User: Here are a DUF4399 domain-containing protein and a 65-residue minibinder designed against it.

Target: MPIRFLAAALLAVVSAAPTLRAQATPAQTPAPEISIREPRDGATVPRTFTVVFGLKNWGVAPASVNFPRTGHFHILINTDAGAPGTLIPADSLHRHFGTGAIETTLTLAPGTYTLRAVLGDHEHKVISRELVSAPIRITVR

Starting binder: QKILSIEELIKLYYSEFIKEKLTKKEFGYLVYYKYVEQMGYDDDDIELYKKWQKEVDELIEEIVQ

Here is the predicted structure of the unmutated complex.
Amino acid sequence: MPIRFLAAALLAVVSAAPTLRAQATPAQTPAPEISIREPRDGATVPRTFTVVFGLKNWGVAPASVNFPRTGHFHILINTDAGAPGTLIPADSLHRHFGTGAIETTLTLAPGTYTLRAVLGDHEHKVISRELVSAPIRITVR
Amino acid sequence: QKILSIEELIKLYYSEFIKEKLTKKEFGYLVYYKYVEQMGYDDDDIELYKKWQKEVDELIEEIVQ
């Protein structure tokens, strides 16, 4: 190959590099997504049933771990989460899974319930409203 | 590592209760969270959950007057 061909290739590389830097936008972290994957909305379940969580663009860590963009699951029963930065209650309507479990077992008396998944930070506070799932409605028999 | 009692945790985290201006109820939640964290327990066992929550609430009322 002639030396002129190699020189043309080098110019193309230089030209591409400045164009890429000039078009760079600030890094954007994708919005987090949280869900209850099981049960499905409208499901009928036995008194003891599996809950499977879903999470995108955020990490799961044990409750004691303070690390950026991580948290652990809570289940909210018949109630909604507070504003970001509020302490998540530890009562019969708020179940805590601080080991970093991504699925669990829940036992409820027969009846109709709404469930939400909420991600808490290492201080057990609501991280953001984006990390509060849409509610599902279930019937326990 | 040594498992602290609920009373020991109340004493250990009392400064947080004051600093964060928690209600007694909120402080009870904090103490409960610290207790189960050291135990490695999740709230899937309703009997243990009820037992420990009751004990936390009683000790908070006794000690944090």
């Amino acid at each position: 190959m002639p030396i002129r061909f190699l020189a043309a290739a080098l110019l193309a590389v230089v030209s591409a590099a400045p164009t890429l830097r000039a078009q760079a936008t600030p890094a954007q972290t994708p919005a987090p997504e949280i869900s209850i994957r099981e049960p499905r909305d409208g499901a009928t379940v036995p008194r003891t049933f599996t809950v499977v969580f879903g999470l995108k663009n955020w990490g799961v860590a044990p409750a004691s771990v303070n690390f950026p963009r991580t948290g652990h699951f809570h289940i909210l029963i018949n109630t909604d989460a507070g504003a970001p930065g509020t302490l998540i209650p530890a009562d019969s309507l708020h179940r805590h899974f601080g080991t970093g479990a991504i699925e669990t077992t829940l036992t409820l008396a027969p009846g109709t319930y709404t469930l939400r998944a909420v991600l808490g930070d290492h201080e057990h506070k609501v991280i953001s409203r984006e990390l509060v799932s849409a509610p599902i409605r279930i019937t326990v028999r | 590592q040594k498992i602290l009692s609920i009373e020991e945790l109340i004493k250990l985290y009392y400064s947080e209760f004051i600093k964060e201006k928690l209600t007694k109820k909120e402080f009870g939640y904090l103490v409960y969270y610290k207790y189960v964290e050291q135990m490695g327990y999740d709230d899937d066992d309703i009997e243990l959950y009820k037992k420990w929550q009751k004990e936390v609430d009683e000790l908070i009322e006794e000690i944090v007057q």

Where do they meet?

Advisor: The binder's second and third helices lie against the target's L87–S92 loop, with helix 2 also reaching target H74, H96 and H124. The loop joining those helices runs along target R95–T99. All structures and outcomes here are computed, with no experiment behind them. Each step mutates the parent sequence, meaning the best binder so far.

User: The first step is E26D, Y29M, D43V and Q53W. E26 touches target L87, Y29 lies on L87, P89 and A90, D43 hydrogen-bonds to H96, and Q53 to A90. Does this variant bind less well than the parent sequence?

Advisor: Yes, it is predicted to bind far less well. No reliable pose emerges, so the four mutations cannot be judged separately.

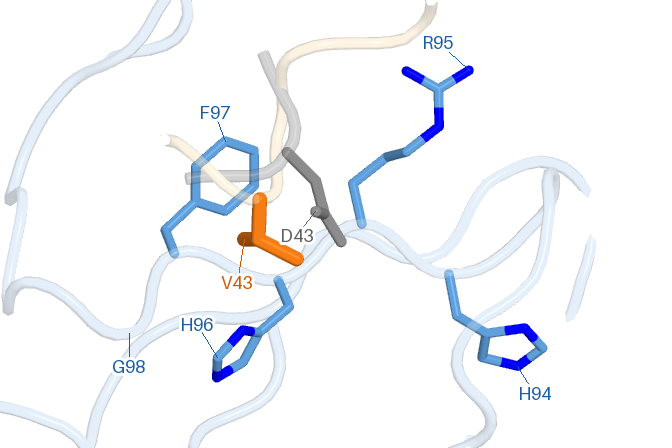
D43V is overlaid on the parent pose near target H94–G98, with the old side chain gray, the new one orange and the target blue. These views use one predicted model apiece and draw its polar contacts as dashes; the discussion ignores those that don't recur across predictions.

User: Is binding lost with Y29F alone, at the ring resting on target L87, P89 and A90?

Advisor: Yes, predicted binding declines sharply, leaving no dependable pose. Only a hydroxyl is removed, so polarity may matter here, though the tyrosine's contacts don't explain the loss.

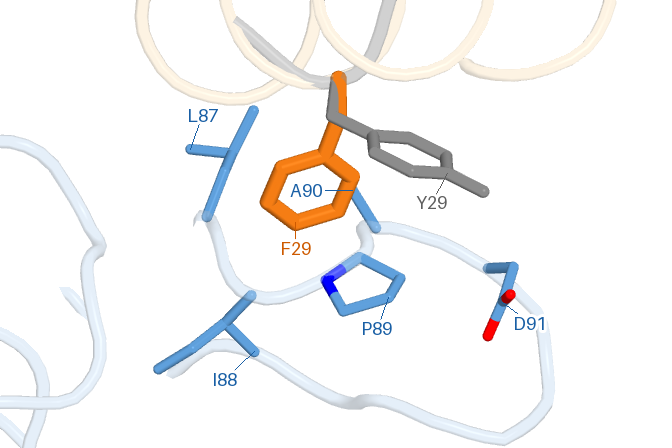
Y29F is overlaid on the parent pose beside target L87–D91.

User: E26 and Y29 both touch target L87. Does E26D with Y29W make a weaker binder?

Advisor: No, predicted binding is about unchanged, and the parent sequence stays. D26 still reaches target L87, and W29 covers the same three residues as tyrosine, which may be why the pair is tolerated.

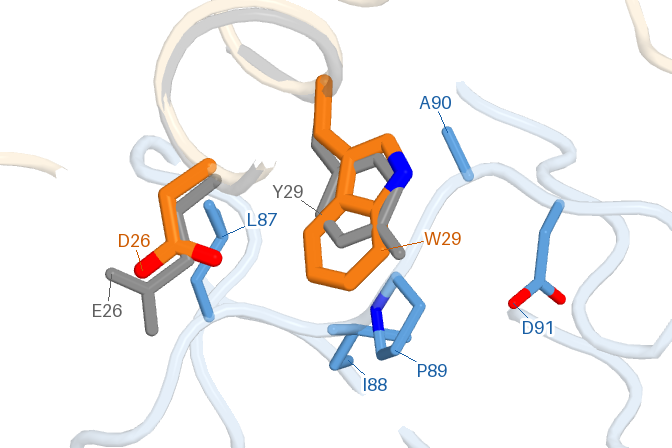
Y29W and E26D are shown with target L87–D91.

User: Next come E16Q, E20D, Y29K and I46L. E16 sits near the like-charged target E123, E20 has no lasting contact, Y29 covers the target loop, and I46 grazes R95. Should I worry about wrecking binding?

Advisor: Yes, binding is predicted to worsen greatly. The binder cannot be placed with confidence, so any benefit from easing the charge repulsion is hidden.

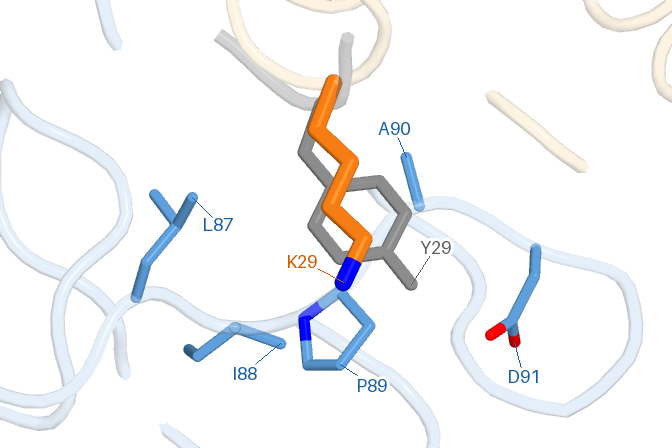
Y29K is shown with target L87–D91.

User: Binder loop residue D42 touches target F97 and hydrogen-bonds to the G98 and T99 backbone and the T99 side chain. Following D42N, how does binding compare?

Advisor: It is predicted to be far worse, with no settled pose. Asparagine is nearly the same size, which suggests that this hydrogen-bond network needs the charge or both accepting oxygens of aspartate.

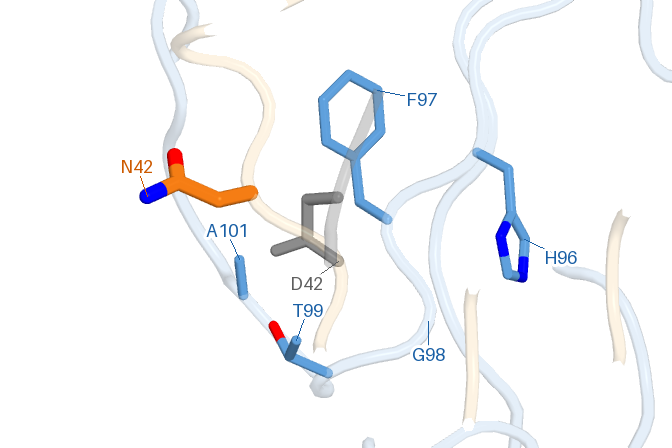
D42N is overlaid on the parent pose near target H96–T99 and A101.

User: Y29L, D42W, D43H and Y49Q replace two tyrosines on the target's L87–S92 loop and two aspartates along R95–T99. Does the variant show enhanced affinity?

Advisor: No, predicted affinity is greatly diminished, and no credible pose remains. Losing D42 might be enough, but this step doesn't isolate it.

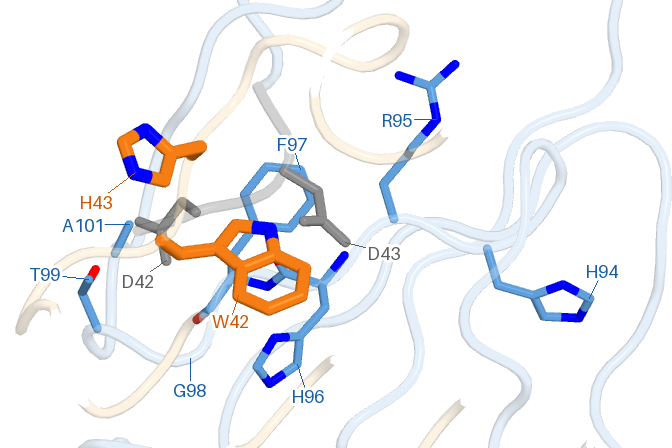
D42W and D43H are overlaid on the parent pose along target H94–T99.

User: E37, in helix 2, touches target A63 and hydrogen-bonds to H124. Does the E37D variant bind less well than the parent sequence?

Advisor: No, it is predicted to bind better, and E37D is carried forward. D37 hydrogen-bonds to both target H96 and H124, and binder D43 gains a bond to the H96 side chain. The shorter acid seems to fit between the histidines, outweighing the loss of its own contact with target A63 and that of E26 with L87.

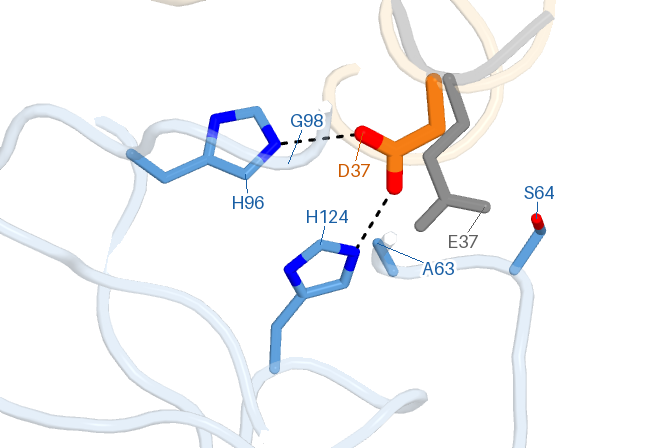
E37D is shown with target A63, H96 and H124.

User: Y29 still covers target L87, P89 and A90, while binder loop residue D44 skims F97, T104 and T105. Is binding lost with Y29L and D44L?

Advisor: Yes, modelled binding declines steeply, without a trustworthy pose. Position 29 again loses its polar group, but D44L may contribute too.

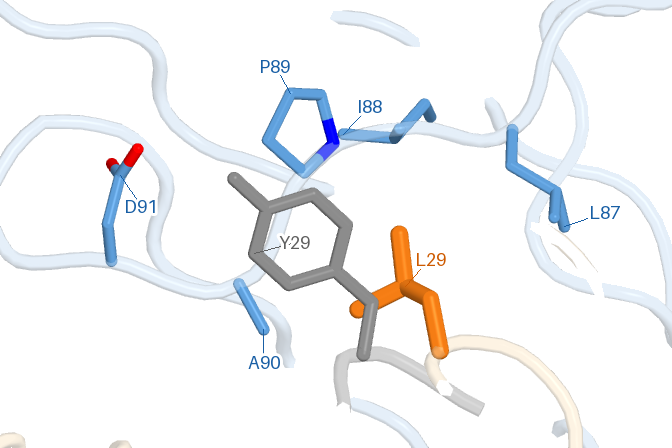
Y29L is shown with target L87–D91.

User: L12, in helix 1, has no lasting target contact, and Q53, in helix 3, hydrogen-bonds to the target's A90 backbone. Do L12K and Q53R make a weaker binder?

Advisor: No, a stronger one by prediction, and both join the parent sequence. R53 keeps the hydrogen bond and also rests against A90. Its longer side chain may help, although an indirect effect of K12 cannot be excluded.

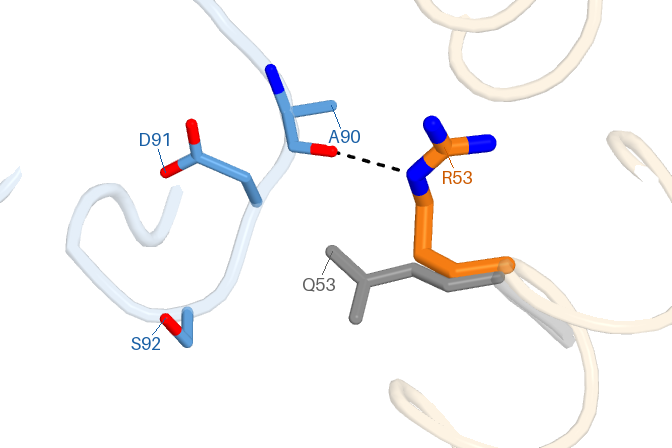
Q53R is shown with target A90, D91 and S92.

User: Now take D37E, G40F, Y41G and R53E. D37 bridges target H96 and H124, G40 and Y41 brush T99, and R53 holds A90. I'm worried these might wreck binding. Should I be?

Advisor: Yes, binding is expected to worsen greatly. E37 loses the bond to target H96 and E53 the bond to A90. F40 gains contact with target P62 and T99, apparently too little to compensate, while G41 makes only faint contacts.

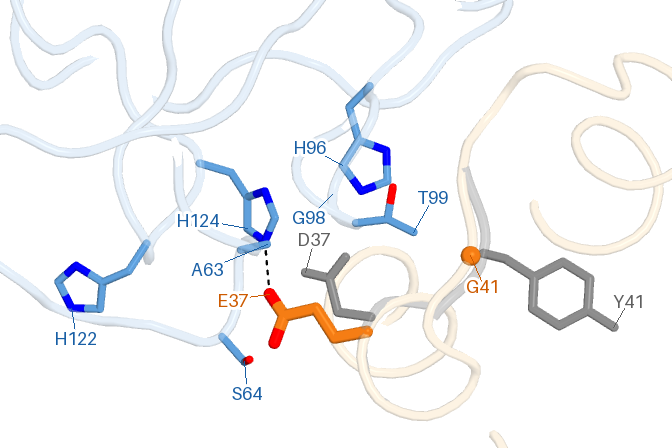
D37E and Y41G are shown with target A63, H96, G98, T99 and H124.

User: Following D37E alone, at that bridge between target H96 and H124, how does the binder compare with the parent sequence?

Advisor: It is predicted to bind worse. E37 returns to target A63 and keeps H124, but both it and binder D43 lose their bonds to the H96 side chain. With charge unchanged, length is the likely cause.

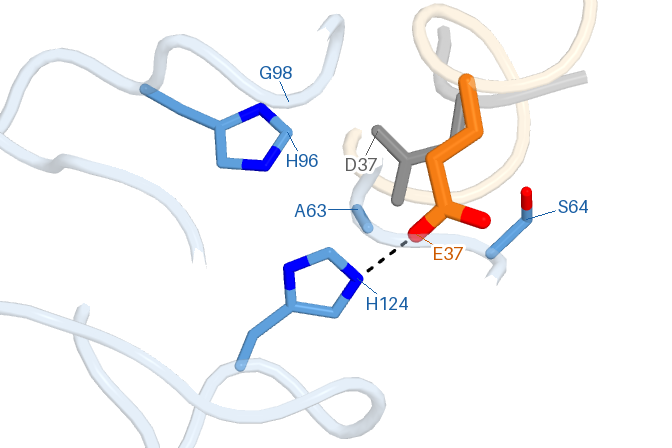
D37E is shown with target A63, H96 and H124.

User: Y33, in helix 2, nestles among target H74, L87, I88, A90, H96 and H124. D37, D42 and R53 bond to the target's histidines, T99 and A90, respectively. Does combining Y33E, D37Y, D42E and R53K enhance affinity?

Advisor: No, computed affinity is much diminished, and the pose is uncertain. Four interface residues change together, so none can be singled out.

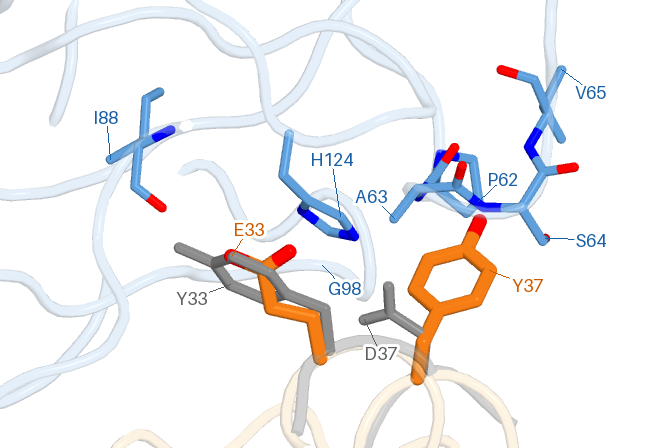
Y33E and D37Y are overlaid on the parent pose near target A63, I88, G98 and H124.

User: L30, in helix 2, grazes target L87, and I46, in helix 3, leans on R95. Do L30M and I46A weaken the binder?

Advisor: Yes, predicted binding is weaker. M30 remains marginal, while A46 hardly reaches target R95. Lost packing against the arginine is a plausible cause, though the two mutations aren't separated.

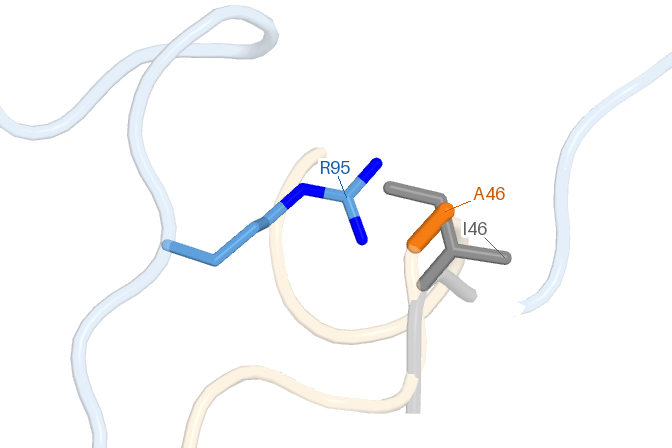
I46A is shown with target R95.

User: Y33 fills its hollow on the target, D44 skims target F97, I46 meets R95, and R53 holds A90. Is binding lost with Y33V, D44N, I46Q and R53D?

Advisor: Yes, predicted binding falls heavily, with no reliable pose to inspect. Valine is probably too small to replace Y33, but the other mutations may share the blame.

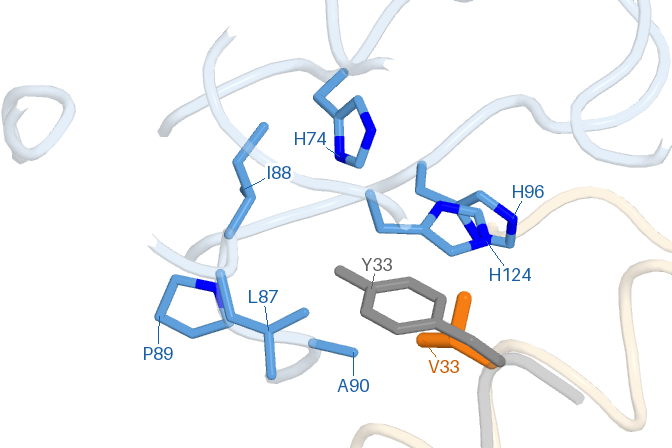
Y33V is shown with target H74, L87–A90, H96 and H124.

User: Besides its packing, Y33 hydrogen-bonds to the backbone of target I88 and P89. Does Y33Q alone make a weaker binder?

Advisor: Yes, far weaker in the prediction. Q33 keeps the I88 bond and touches target A90, H96 and H124, but loses the P89 bond and the packing against H74, L87 and I88. A polar tip without the ring appears insufficient.

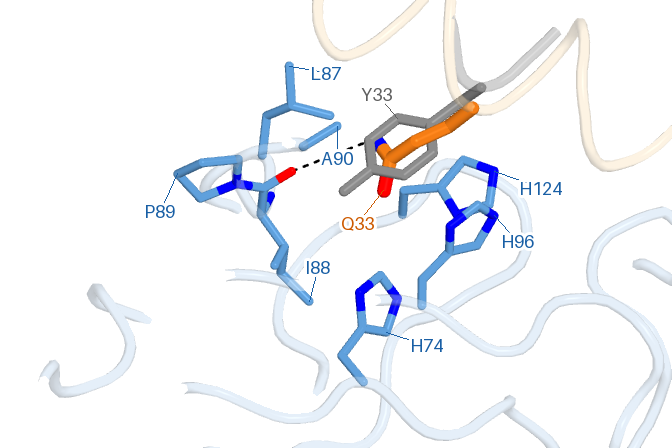
Y33Q is shown with target H74, L87–A90, H96 and H124.

User: Y29 and R53 both touch target A90. Should I worry that Y29K with R53Y might wreck binding?

Advisor: Yes, binding is predicted to be much poorer. K29 keeps target L87 and P89 but leaves A90, and Y53 loses the backbone bond there. A looser hold on A90 may explain the drop.

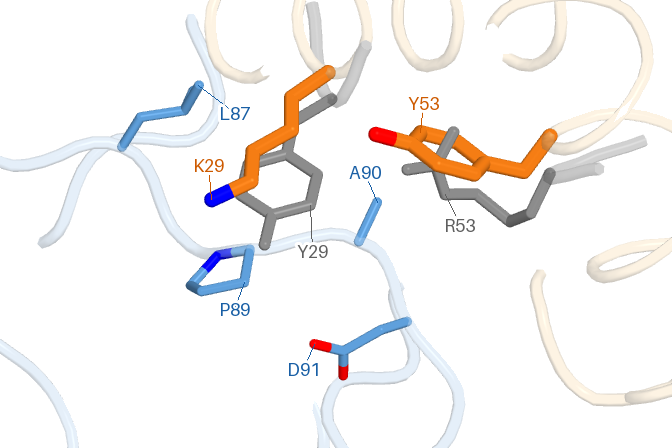
Y29K and R53Y are shown with target L87, P89, A90 and D91.

User: D43 lies against target R95 and H96, bonding to the histidine's backbone and side chain, and I46 also meets R95. Following D43G and I46V, how does binding compare?

Advisor: It is computed to be far worse. G43 retains only the backbone-to-backbone bond with target H96, and V46 scarcely reaches R95. Both truncations probably loosen the grip on this strand.

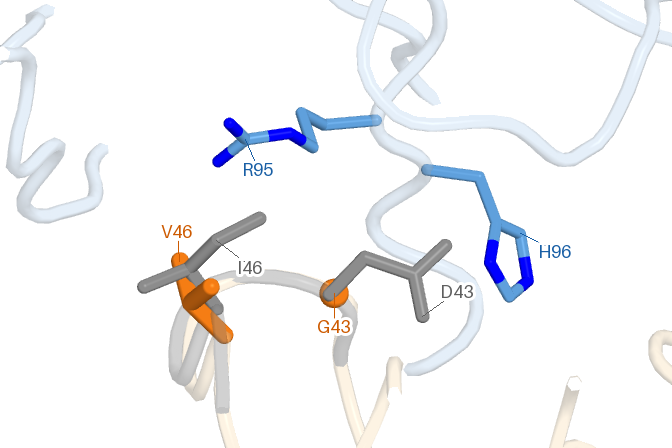
D43G and I46V are shown with target R95 and H96.

User: Consider K21G, Y29S, D43E and V64I. Binder K21 and V64 have no lasting contacts, Y29 covers the target loop, and D43 grips target H96. Is affinity enhanced over the parent sequence?

Advisor: No, predicted affinity is greatly diminished. S29 gains a bond to the target's A90 backbone but gives up L87. E43 and binder D37 both lose their bonds to the H96 side chain, suggesting that the longer acid disturbs that network, though it isn't tested alone.

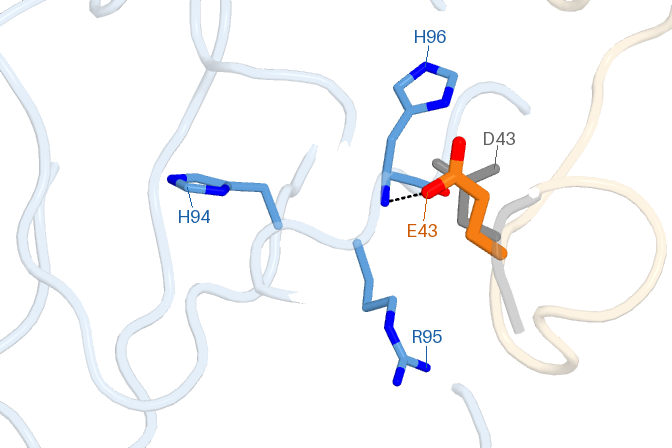
D43E is shown with target H94, R95 and H96.

User: Y29 lies on target L87, P89 and A90, L30 grazes L87, and Y41 brushes H96 and T99. Y49 touches target A90, D91 and R95 and bonds to the D91 and H94 backbone. With Y29D, L30K, Y41M and Y49M, does the variant bind less well?

Advisor: No, it is predicted to bind better, and all four are kept. D29 holds target L87 and P89 while adding a bond to the A90 backbone. K30 and M41 stay peripheral, and M49 touches target A90 and D91 without tyrosine's hydrogen bonds. Binder I46 gains target S92, while R53 loses its packing on A90. D29's mix of packing and bonding may help, but no single mutation can take the credit.

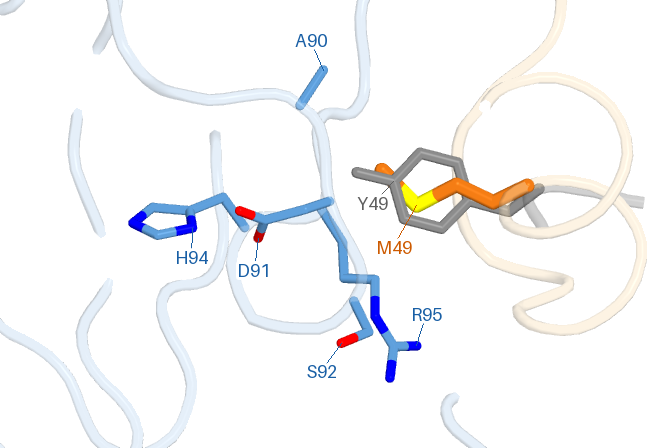
Y49M is shown with target A90–S92, H94 and R95.

User: Which design is best overall?

Advisor: The one carrying L12K, Y29D, L30K, E37D, Y41M, Y49M and Q53R. It is predicted to bind far better than the start, with a confidently modelled interface.

Final binder: QKILSIEELIKKYYSEFIKEKLTKKEFGDKVYYKYVDQMGMDDDDIELMKKWRKEVDELIEEIVQ

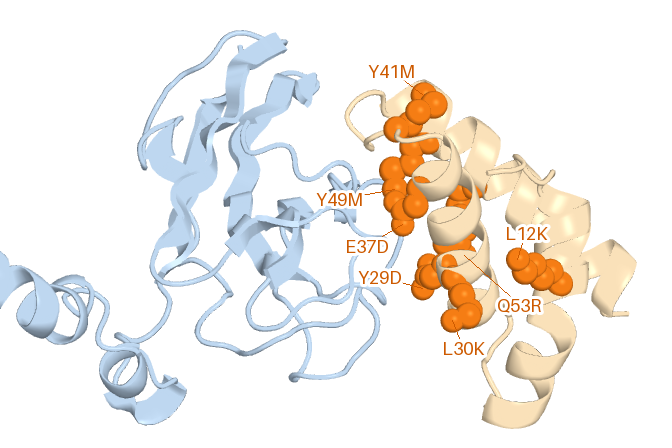
The final complex has the target in pale blue and the binder in pale orange, with side chains that differ from the start as orange spheres.

User: What does this target want from a binder?

Advisor: The predictions favor a tyrosine at binder position 33, packed between the target's histidines and its L87–A90 segment, together with three short acids. D37 bridges target H96 and H124, D42 holds G98 and T99, and D43 pairs with H96. Around them, the predictions favor isoleucine at 46 against target R95 and arginine at 53 bonding to the A90 backbone. The evidence for 43, 46 and 53 comes only from combined mutations.

At 29, tyrosine, tryptophan and aspartate appear acceptable, each carrying a polar group and reaching target L87, P89 and A90, whereas phenylalanine fares badly. Position 49 can take methionine, at least alongside its companion mutations. The changes to avoid are removing the ring at 33, lengthening the acid at 37, neutralizing D42 and, less certainly, replacing D43 or trimming I46.